# Editing a nanobody against a bacterial pyrophosphokinase

The target, 2-amino-4-hydroxy-6-hydroxymethyldihydropteridine pyrophosphokinase: MMSSGCRTCSINTQARRPERLFGTRSFVRDCMVIAYIGMGSNIGDGKRTLQDAWKFIGDLDDITLSRLSSPYLSAPVDMVSQHWFTNAVGVVSTSLGPLELLHTLLEVEAVFGRTRSETGFGYQDRSLDLDLLYFQEVVMDTPELILPHPHVGKRLFVLEPLAEVTPDFTVLATGVTVSQMIQELQQSVHRGESKKQEISKSFW

The starting nanobody: QVQLQESGGGLVQAGGSLRLSCAVSGIDVDDIALYWYRQAPGKQRELVAIIFRSGLRFYADSAKGRFTISRDNTKNTVYLQMDNLKPEDTAVYYCNAGSDEDEYWGQGTQVTVSS

Structure prediction before any mutation:
């Protein structure tokens, strides 16, 4: 349920696309908020998959693309790797609420997972993972959605591209910067509390 | 049992309009993403439009600005409004619904656009 106007841009966790006509709850429809999306692929041509997904997301109603990081090559954190991951972070502006955006991202994953040879395009064997990392300053802890994403601070393949697209990124509630999160992860590895994560920046 | 039935196709002159309907039974139209595909003779089937459960819409480049996907929950029907039709829009149009595990197709409806 959207309860505030774009001029004040109060975040509402129940947000849905507002009515478009002025003179109603229309000023909610003009309230665009920033969201950060983690993107990953580990089967086939990961760069192409993420580029296709990024374009697809930008073609949806009520989502505007802002920035996309470079692709980063990484190994999976918790498995004996046979496949490299390609990861990126994208920044979008949206009038959607956080649950609406989450459900949209899940549906986009399904589109990329179900494409068949009879449609004439090869999404076969592709893996696309889309994660909602941050939704402006929203904090949520529900069975459906935890914001900020609970694993951001533990994943270099999220933190490095995040730092690339927003070098001054700061978690408002704690004042912690993305640089500090990277430093803490590195110190955690040094203390033996986390595995070292291999990651390399690439190009599209 | 999920069933999809397309209707509304036919012959129309270039510049004209048609509205395709996809009547859905066995599932509510707002509980699943619904797709329109088309296949012209000798070509591969191509995606035209999607309406997601949320109501968000996607349009292929060939459809943007001319086609509108919508749904009517009381009739459990998805529509494809096609305006400013061109001869290259001639194809069999298919309604599709499904997930990775379950996929349902209609039998298709022919659209023919004469010059």
């Amino acid at each position: 349920m959207m309860s505030s106007g774009c001029r004040t841009c109060s975040i509402n966790t129940q947000a849905r696309r507002p009515e478009r006509l002025f003179g109603t709850r229309s000023f909610v429809r003009d309230c665009m908020v920033i969201a950060y999306i983690g993107m990953g692929s580990n089967i086939g041509d990961g760069k192409r998959t993420l580029q296709d997904a990024w374009k697809f997301i930008g073609d949806l109603d009520d989502i505007t693309l802002s920035r996309l990081s470079s692709p980063y090559l990484s190994a999976p954190v918790d498995m004996v790797s046979q496949h490299w991951f390609t990861n990126a972070v994208g920044v979008v502006s949206t009038s959607l609420g956080p649950l609406e955006l989450l459900h949209t991202l899940l549906e986009v994953e399904a589109v990329f997972g179900r494409t068949r040879s009879e449609t004439g395009f090869g999404y076969q064997d592709r893996s696309l993972d889309l994660d909602l990392l941050y939704f402006q300053e929203v904090v949520m802890d529900t069975p459906e959605l935890i914001l900020p994403h609970p694993h951001v601070g533990k994943r270099l393949f999220v933190l490095e591209p995040l730092a690339e697209v927003t070098p001054d990124f700061t978690v408002l509630a704690t004042g912690v910067t993305v640089s500090q999160m990277i430093q803490e992860l590195q110190q955690s590895v040094h203390r033996g509390e986390s595995k070292k994560q291999e990651i390399s920046k690439s190009f599209w | 049992q999920v069933q999809l039935q397309e209707s509304g196709g036919g012959l129309v002159q270039a510049g004209g309009s048609l509205r395709l309907s996809c009547a859905v039974s066995g599932i509510d139209v707002d509980d699943i993403a619904l797709y329109w595909y088309r296949q012209a003779p000798g070509k591969q089937r191509e995606l035209v439009a999607i309406i997601f459960r949320s109501g968000l819409r996607f349009y292929a480049d060939s459809a943007k600005g001319r086609f509108t996907i919508s749904r009517d929950n009381t009739k459990n029907t998805v529509y494809l409004q096609m305006d400013n039709l061109k001869p290259e829009d001639t194809a069999v149009y298919y309604c599709n619904a499904g997930s990775d595990e379950d996929e349902y197709w209609g039998q298709g409806t022919q659209v023919t656009v004469s010059s």

The site was largely helical. Target Phe56, Leu60 and Val111 offered a hydrophobic surface, bordered by acidic Asp59, Asp61 and Glu107 and basic Lys55 and Arg114. The binder met it mainly through CDR2, with help from CDR1, CDR3 and the framework. Residues are numbered sequentially along each chain, not by an antibody scheme.

All structures and effects on binding here were predicted, not measured. Each step began from the incumbent, the best design so far, and was compared with it.

## Step 1: Phe58Arg

Binder Phe58, in CDR2, rested against target Phe56, Asp59 and Leu60. With arginine there, computed binding fell sharply, and no reliable pose emerged. A possible charge pair with Asp59 apparently could not make up for the lost ring.

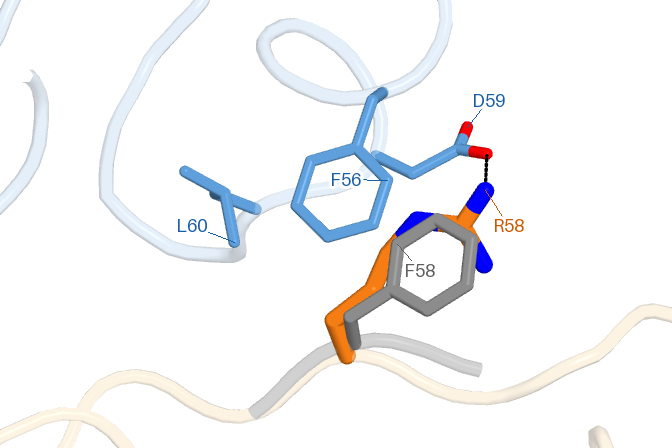
Phe58Arg beside target Phe56, Asp59 and Leu60, with the old side chain gray, the new one orange and target residues blue. Throughout, dashed lines are the polar contacts of just the one model drawn; the text follows the consensus of the predictions, so the two can differ.

## Step 2: Phe58Leu

Leucine took the place of the same ring, next to the same three target residues. The modelled interaction became much weaker, again without a trustworthy pose. Hydrophobicity alone seemed insufficient: leucine lacks phenylalanine's broad, flat face.

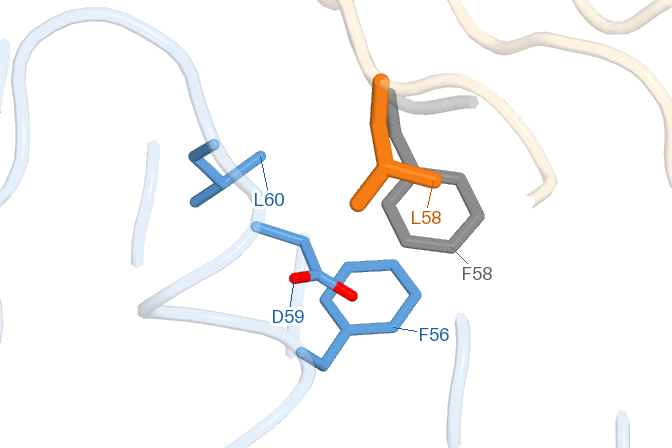
Phe58Leu with target Phe56, Asp59 and Leu60.

## Step 3: Phe52Tyr, Leu56Asp and Ser99Arg

Binder Phe52 lay against target Phe56, Leu60, Glu107 and Val111, and binder Leu56 against target Asp61, Leu96 and Thr104. Ser99, in CDR3, grazed target Arg114.

This variant was expected to be a far weaker binder and could not be placed confidently. Each replacement was suspect: a hydroxyl on a hydrophobic patch, an acid near target Asp61, and a positive charge near target Arg114.

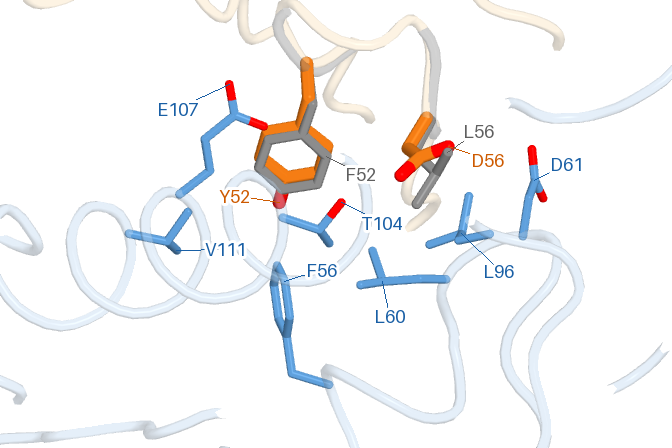
Phe52Tyr and Leu56Asp laid onto the earlier pose, with target Phe56, Leu60, Asp61, Leu96, Thr104, Glu107 and Val111.

## Step 4: Arg53Tyr

Binder Arg53 held target Glu107 through a salt bridge and a backbone hydrogen bond. Tyrosine was inferior by the computed score and left the pose uncertain. The lost charge or the bulky ring could have been responsible.

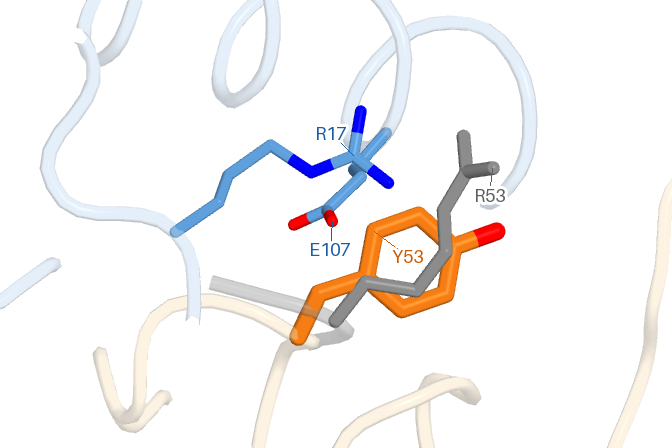
Arg53Tyr with target Arg17 and Glu107.

## Step 5: Phe58Trp

Tryptophan replaced the binder ring that touched target Phe56, Asp59 and Leu60. Computed binding went up, and this design became the incumbent.

Trp58 kept all three partners, probably covering them with more aromatic surface. The pose also shifted, removing an unfavorable approach between binder Glu103 and target Glu118.

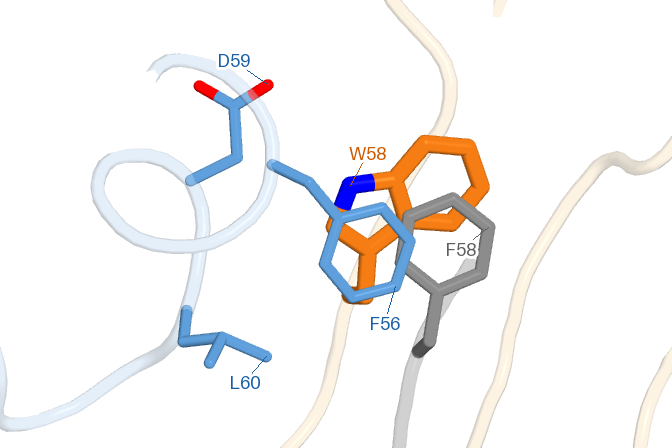
Phe58Trp with target Phe56, Asp59 and Leu60.

## Step 6: Arg53Gly, Ser54Phe and Tyr59Asp

Binder Arg53 now packed on target Glu107 and kept its backbone hydrogen bond. Ser54 only brushed target Thr104 and Glu107, and Tyr59 brushed target Asp59. Together the replacements made the modelled interaction much weaker.

Phe54 reached target Glu100 and His103, but neither Gly53 nor binder Asp59 made lasting contact. In the shifted pose, binder Phe52 left target Phe56, and binder Arg57 lost its salt bridge to target Asp61. The new packing probably could not offset these losses.

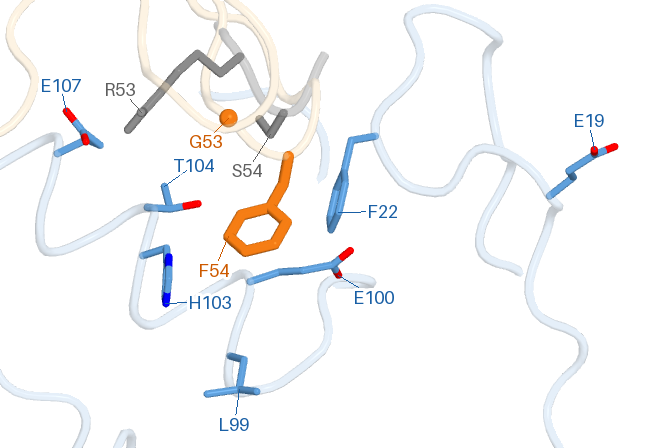
Ser54Phe and Arg53Gly with target Glu100, His103, Thr104 and Glu107.

## Step 7: Gly55Thr

Binder Gly55, in CDR2, had no consistent partner on the target. Computed binding went down with threonine, which found none either, although the pose moved. Contacts did not explain this; perhaps the loop needed a backbone shape that favors glycine.

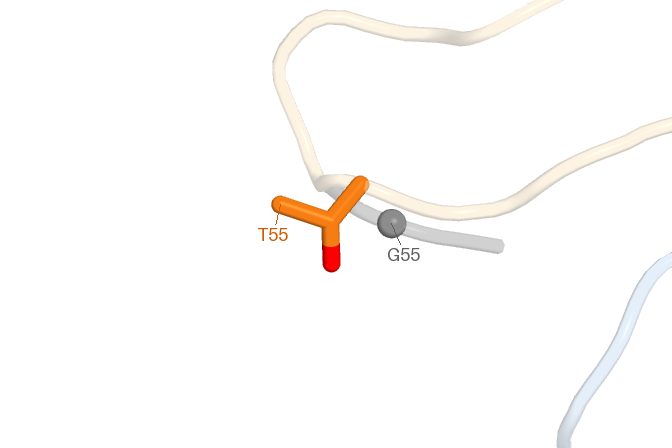
Gly55Thr, with no target residue close enough to draw.

## Step 8: Leu56Phe

Binder Leu56 sat against target Asp61 and Leu96. Phenylalanine was expected to give a much weaker binder, and no dependable pose was found. The space may have suited a compact hydrophobic group better than a rigid ring.

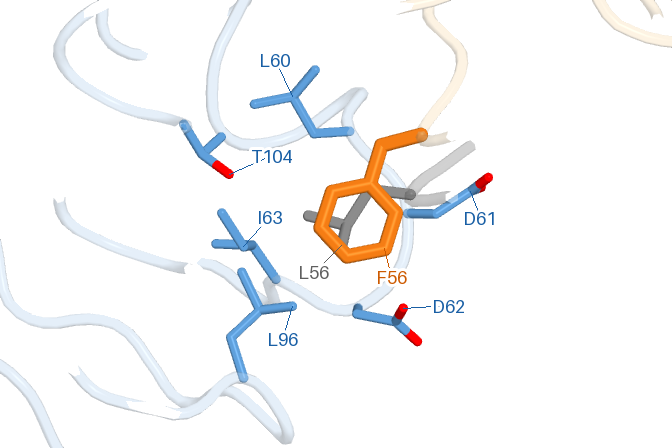
Leu56Phe with target Leu60, Asp61, Leu96 and Thr104.

## Step 9: Ala33Arg

Binder Ala33, in CDR1, made no steady contact with the target. With arginine, the modelled interaction got stronger, and the replacement joined Trp58 in the incumbent.

The pose adjusted, and Arg33 formed a salt bridge with target Glu107. Its length and charge likely let it reach an acid that alanine could not.

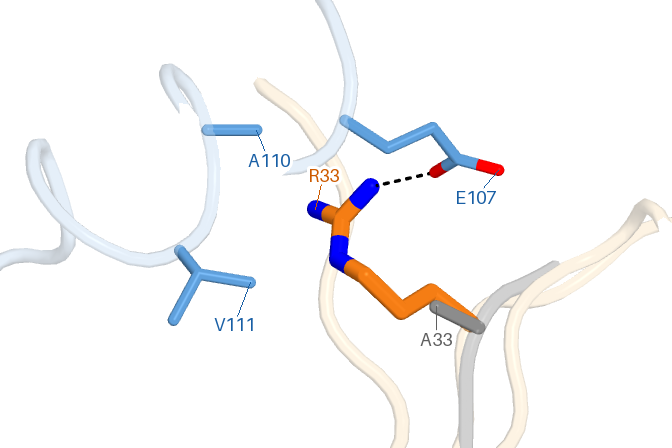
Ala33Arg with target Glu107, Ala110 and Val111, the old binder laid onto the new pose.

## Step 10: Arg53Ile, Ser54Thr and Glu103Asp

Binder Arg53 had a salt bridge and backbone hydrogen bond to target Glu107, while Ser54 had no regular partner. Binder Glu103, in CDR3, paired with target Arg114 but again lay near target Glu118. The trio was superior by the computed score, and all three were carried forward.

Ile53 kept the backbone bond and packed on Glu107, whose charge Arg33 could still balance. Thr54 touched target His103 and hydrogen-bonded to Glu107 through both backbone and side chain. The shorter Asp103 retained its salt bridge without crowding Glu118. As the pose shifted, binder Phe52 gained target Thr104 and Val108. No single replacement could be credited.

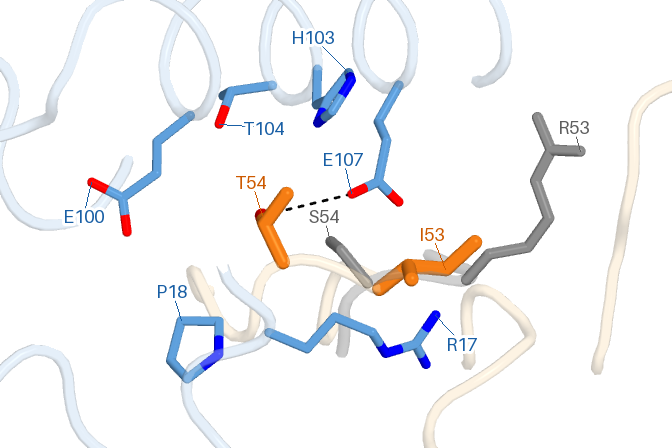
Ser54Thr and Arg53Ile with target Glu100, His103, Thr104 and Glu107.

## Step 11: Asp30Asn

Binder Asp30, in CDR1, made a salt bridge with target Arg20 and a backbone hydrogen bond to target Arg17. Asparagine left computed binding about the same, so the incumbent stayed. Asn30 held neither contact, suggesting they contributed little.

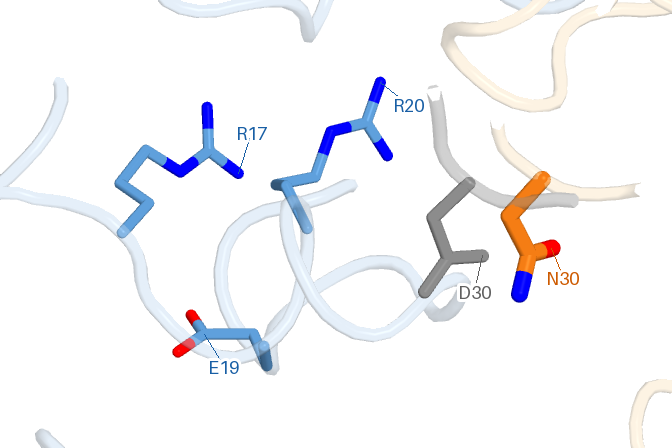
Asp30Asn with target Arg17, Glu19 and Arg20.

## Step 12: Ile53Asn, Gly55Tyr and Asp103Gln

Binder Ile53 packed on and hydrogen-bonded to target Glu107, Gly55 skimmed target Asp61, and Asp103 paired with target Arg114. The variant was far inferior by the computed score.

Asn53 hydrogen-bonded to Glu107 without packing, Tyr55 grazed target Arg17 and Pro18, and Gln103 made a hydrogen bond in place of the salt bridge. The pose moved, adding some packing elsewhere but separating binder Phe52 from target Thr104 and Val108, and binder Thr54 from target His103. A looser CDR2 fit was a plausible cause.

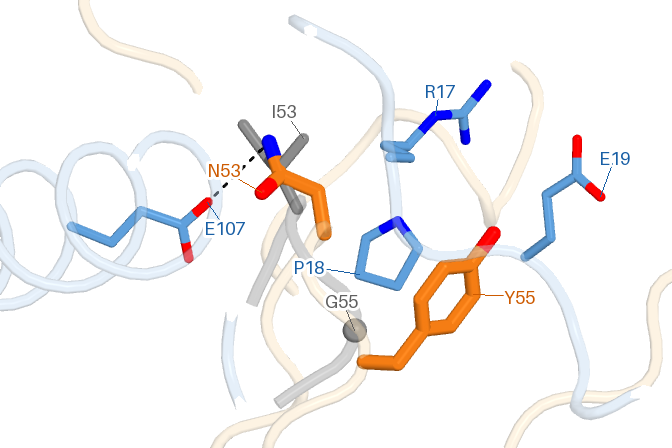
Ile53Asn and Gly55Tyr with target Arg17, Pro18, Glu19 and Glu107.

## Step 13: Tyr35Thr, Phe52Trp and Trp58Val

Three binder aromatics changed together. Tyr35 had touched target Val111 and Arg114, Phe52 had spanned the hydrophobic center, and Trp58 had covered target Phe56 and Asp59.

Computed binding dropped steeply, with no credible pose. Shrinking two rings likely removed packing, while enlarging the third may have crowded the center.

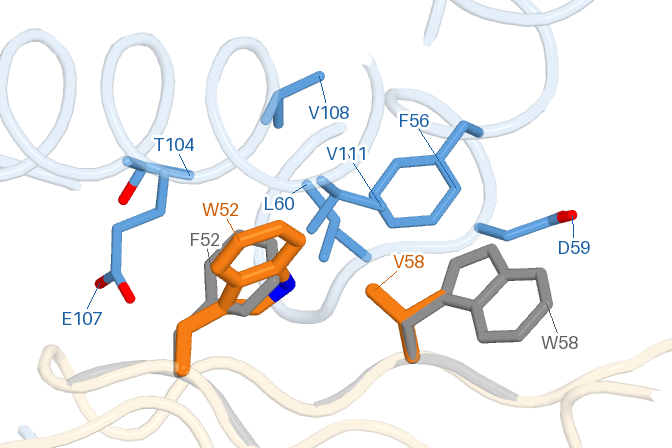
Phe52Trp and Trp58Val laid onto the earlier pose, with target Phe56, Asp59, Leu60, Thr104, Glu107, Val108 and Val111.

## Step 14: Asp30Ser

Serine replaced binder Asp30, the partner of target Arg17 and Arg20. The modelled interaction was essentially unchanged, and the incumbent remained. The pose shifted and Ser30 made no steady contact, again suggesting a dispensable charge pair.

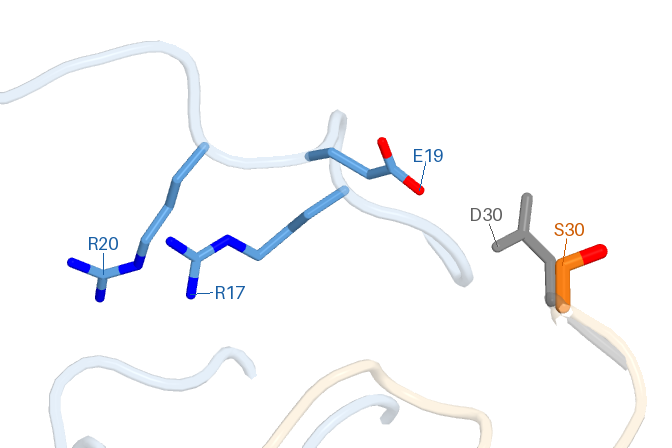
Asp30Ser with target Arg17, Glu19 and Arg20.

## Step 15: Asp31Glu

Binder Asp31 formed salt bridges with target Arg17 and Arg20. The glutamate variant was expected to bind about equally well and was not kept. Glu31 lost both bridges, and the shifted pose took binder Thr54 off target His103. These contacts, too, seemed to matter little.

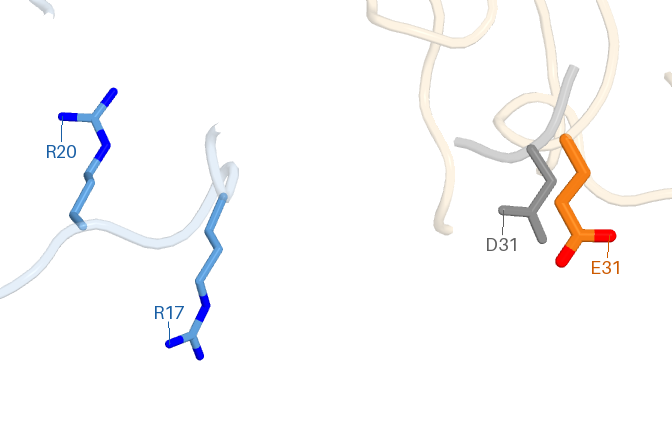
Asp31Glu with target Arg17 and Arg20.

## Step 16: Asp28Glu, Asp30Glu and Tyr35Phe

Binder Asp28 and Asp30 both paired with target Arg20. Tyr35 packed on target Val111 and Arg114 and hydrogen-bonded to the latter. This combination was expected to be a far weaker binder.

Both Arg20 bridges disappeared, and Phe35 kept only its packing on Arg114. Binder Arg33 gained packing on target Glu107, but Thr54 lost its backbone bond there, and Phe52 left target Thr104 and Val108. Since position 30 had tolerated other changes, suspicion fell on Glu28 or the missing tyrosine hydroxyl, though neither was tested alone.

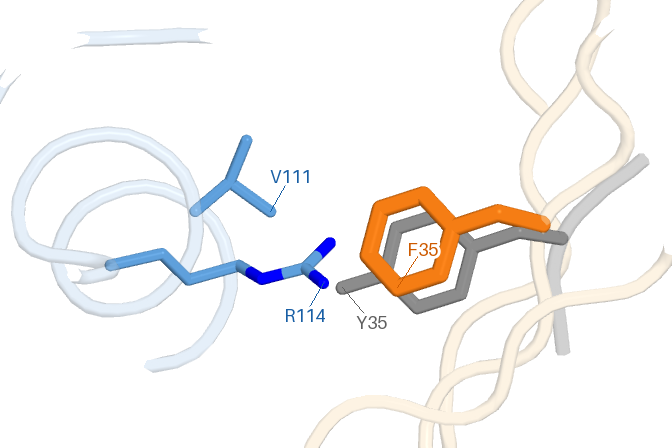
Tyr35Phe with target Val111 and Arg114.

## Step 17: Trp58Met

Methionine replaced the binder tryptophan lying on target Phe56 and Asp59. Computed binding went down a long way. In a shifted pose, Met58 touched target Phe56 and Leu60, but a flexible chain apparently could not stand in for an aromatic face.

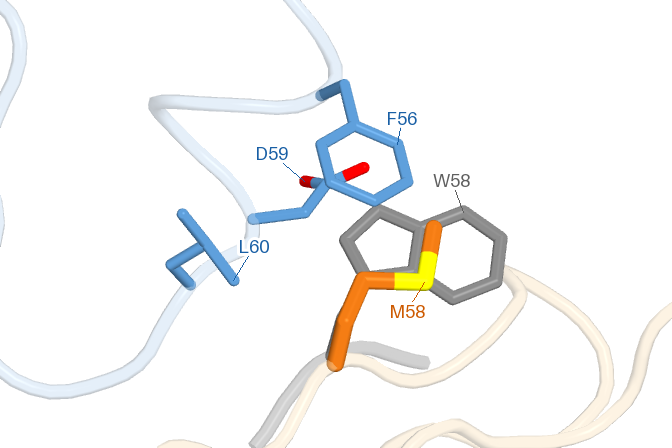
Trp58Met with target Phe56, Asp59 and Leu60.

## The resulting design

The best design came from step 10 and carried Ala33Arg, Arg53Ile, Ser54Thr, Phe58Trp and Glu103Asp. It was expected to be a far stronger binder than the start, with a confidently predicted interface.

Its sequence: QVQLQESGGGLVQAGGSLRLSCAVSGIDVDDIRLYWYRQAPGKQRELVAIIFITGLRWYADSAKGRFTISRDNTKNTVYLQMDNLKPEDTAVYYCNAGSDEDDYWGQGTQVTVSS

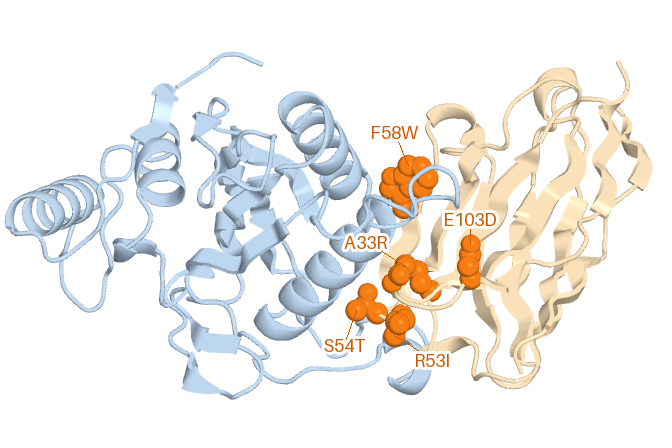
The final complex, with the target pale blue, the binder pale orange and side chains differing from the start as orange spheres.

## What this target wants

The predictions favored a large aromatic at binder position 58, ideally tryptophan, against target Phe56 and Asp59. Phe52 covered the hydrophobic center and Tyr35 reached target Val111 and Arg114, though both were changed only in combinations.

Around target Glu107, they favored arginine at binder position 33, plus Ile53 and Thr54, which arrived together with Asp103 opposite target Arg114. Binder Asp30 and Asp31 could each be replaced at little predicted cost, despite their salt bridges.

The predictions argued against non-aromatic side chains at binder position 58, tyrosine at 53, phenylalanine in place of Leu56, and replacing Gly55.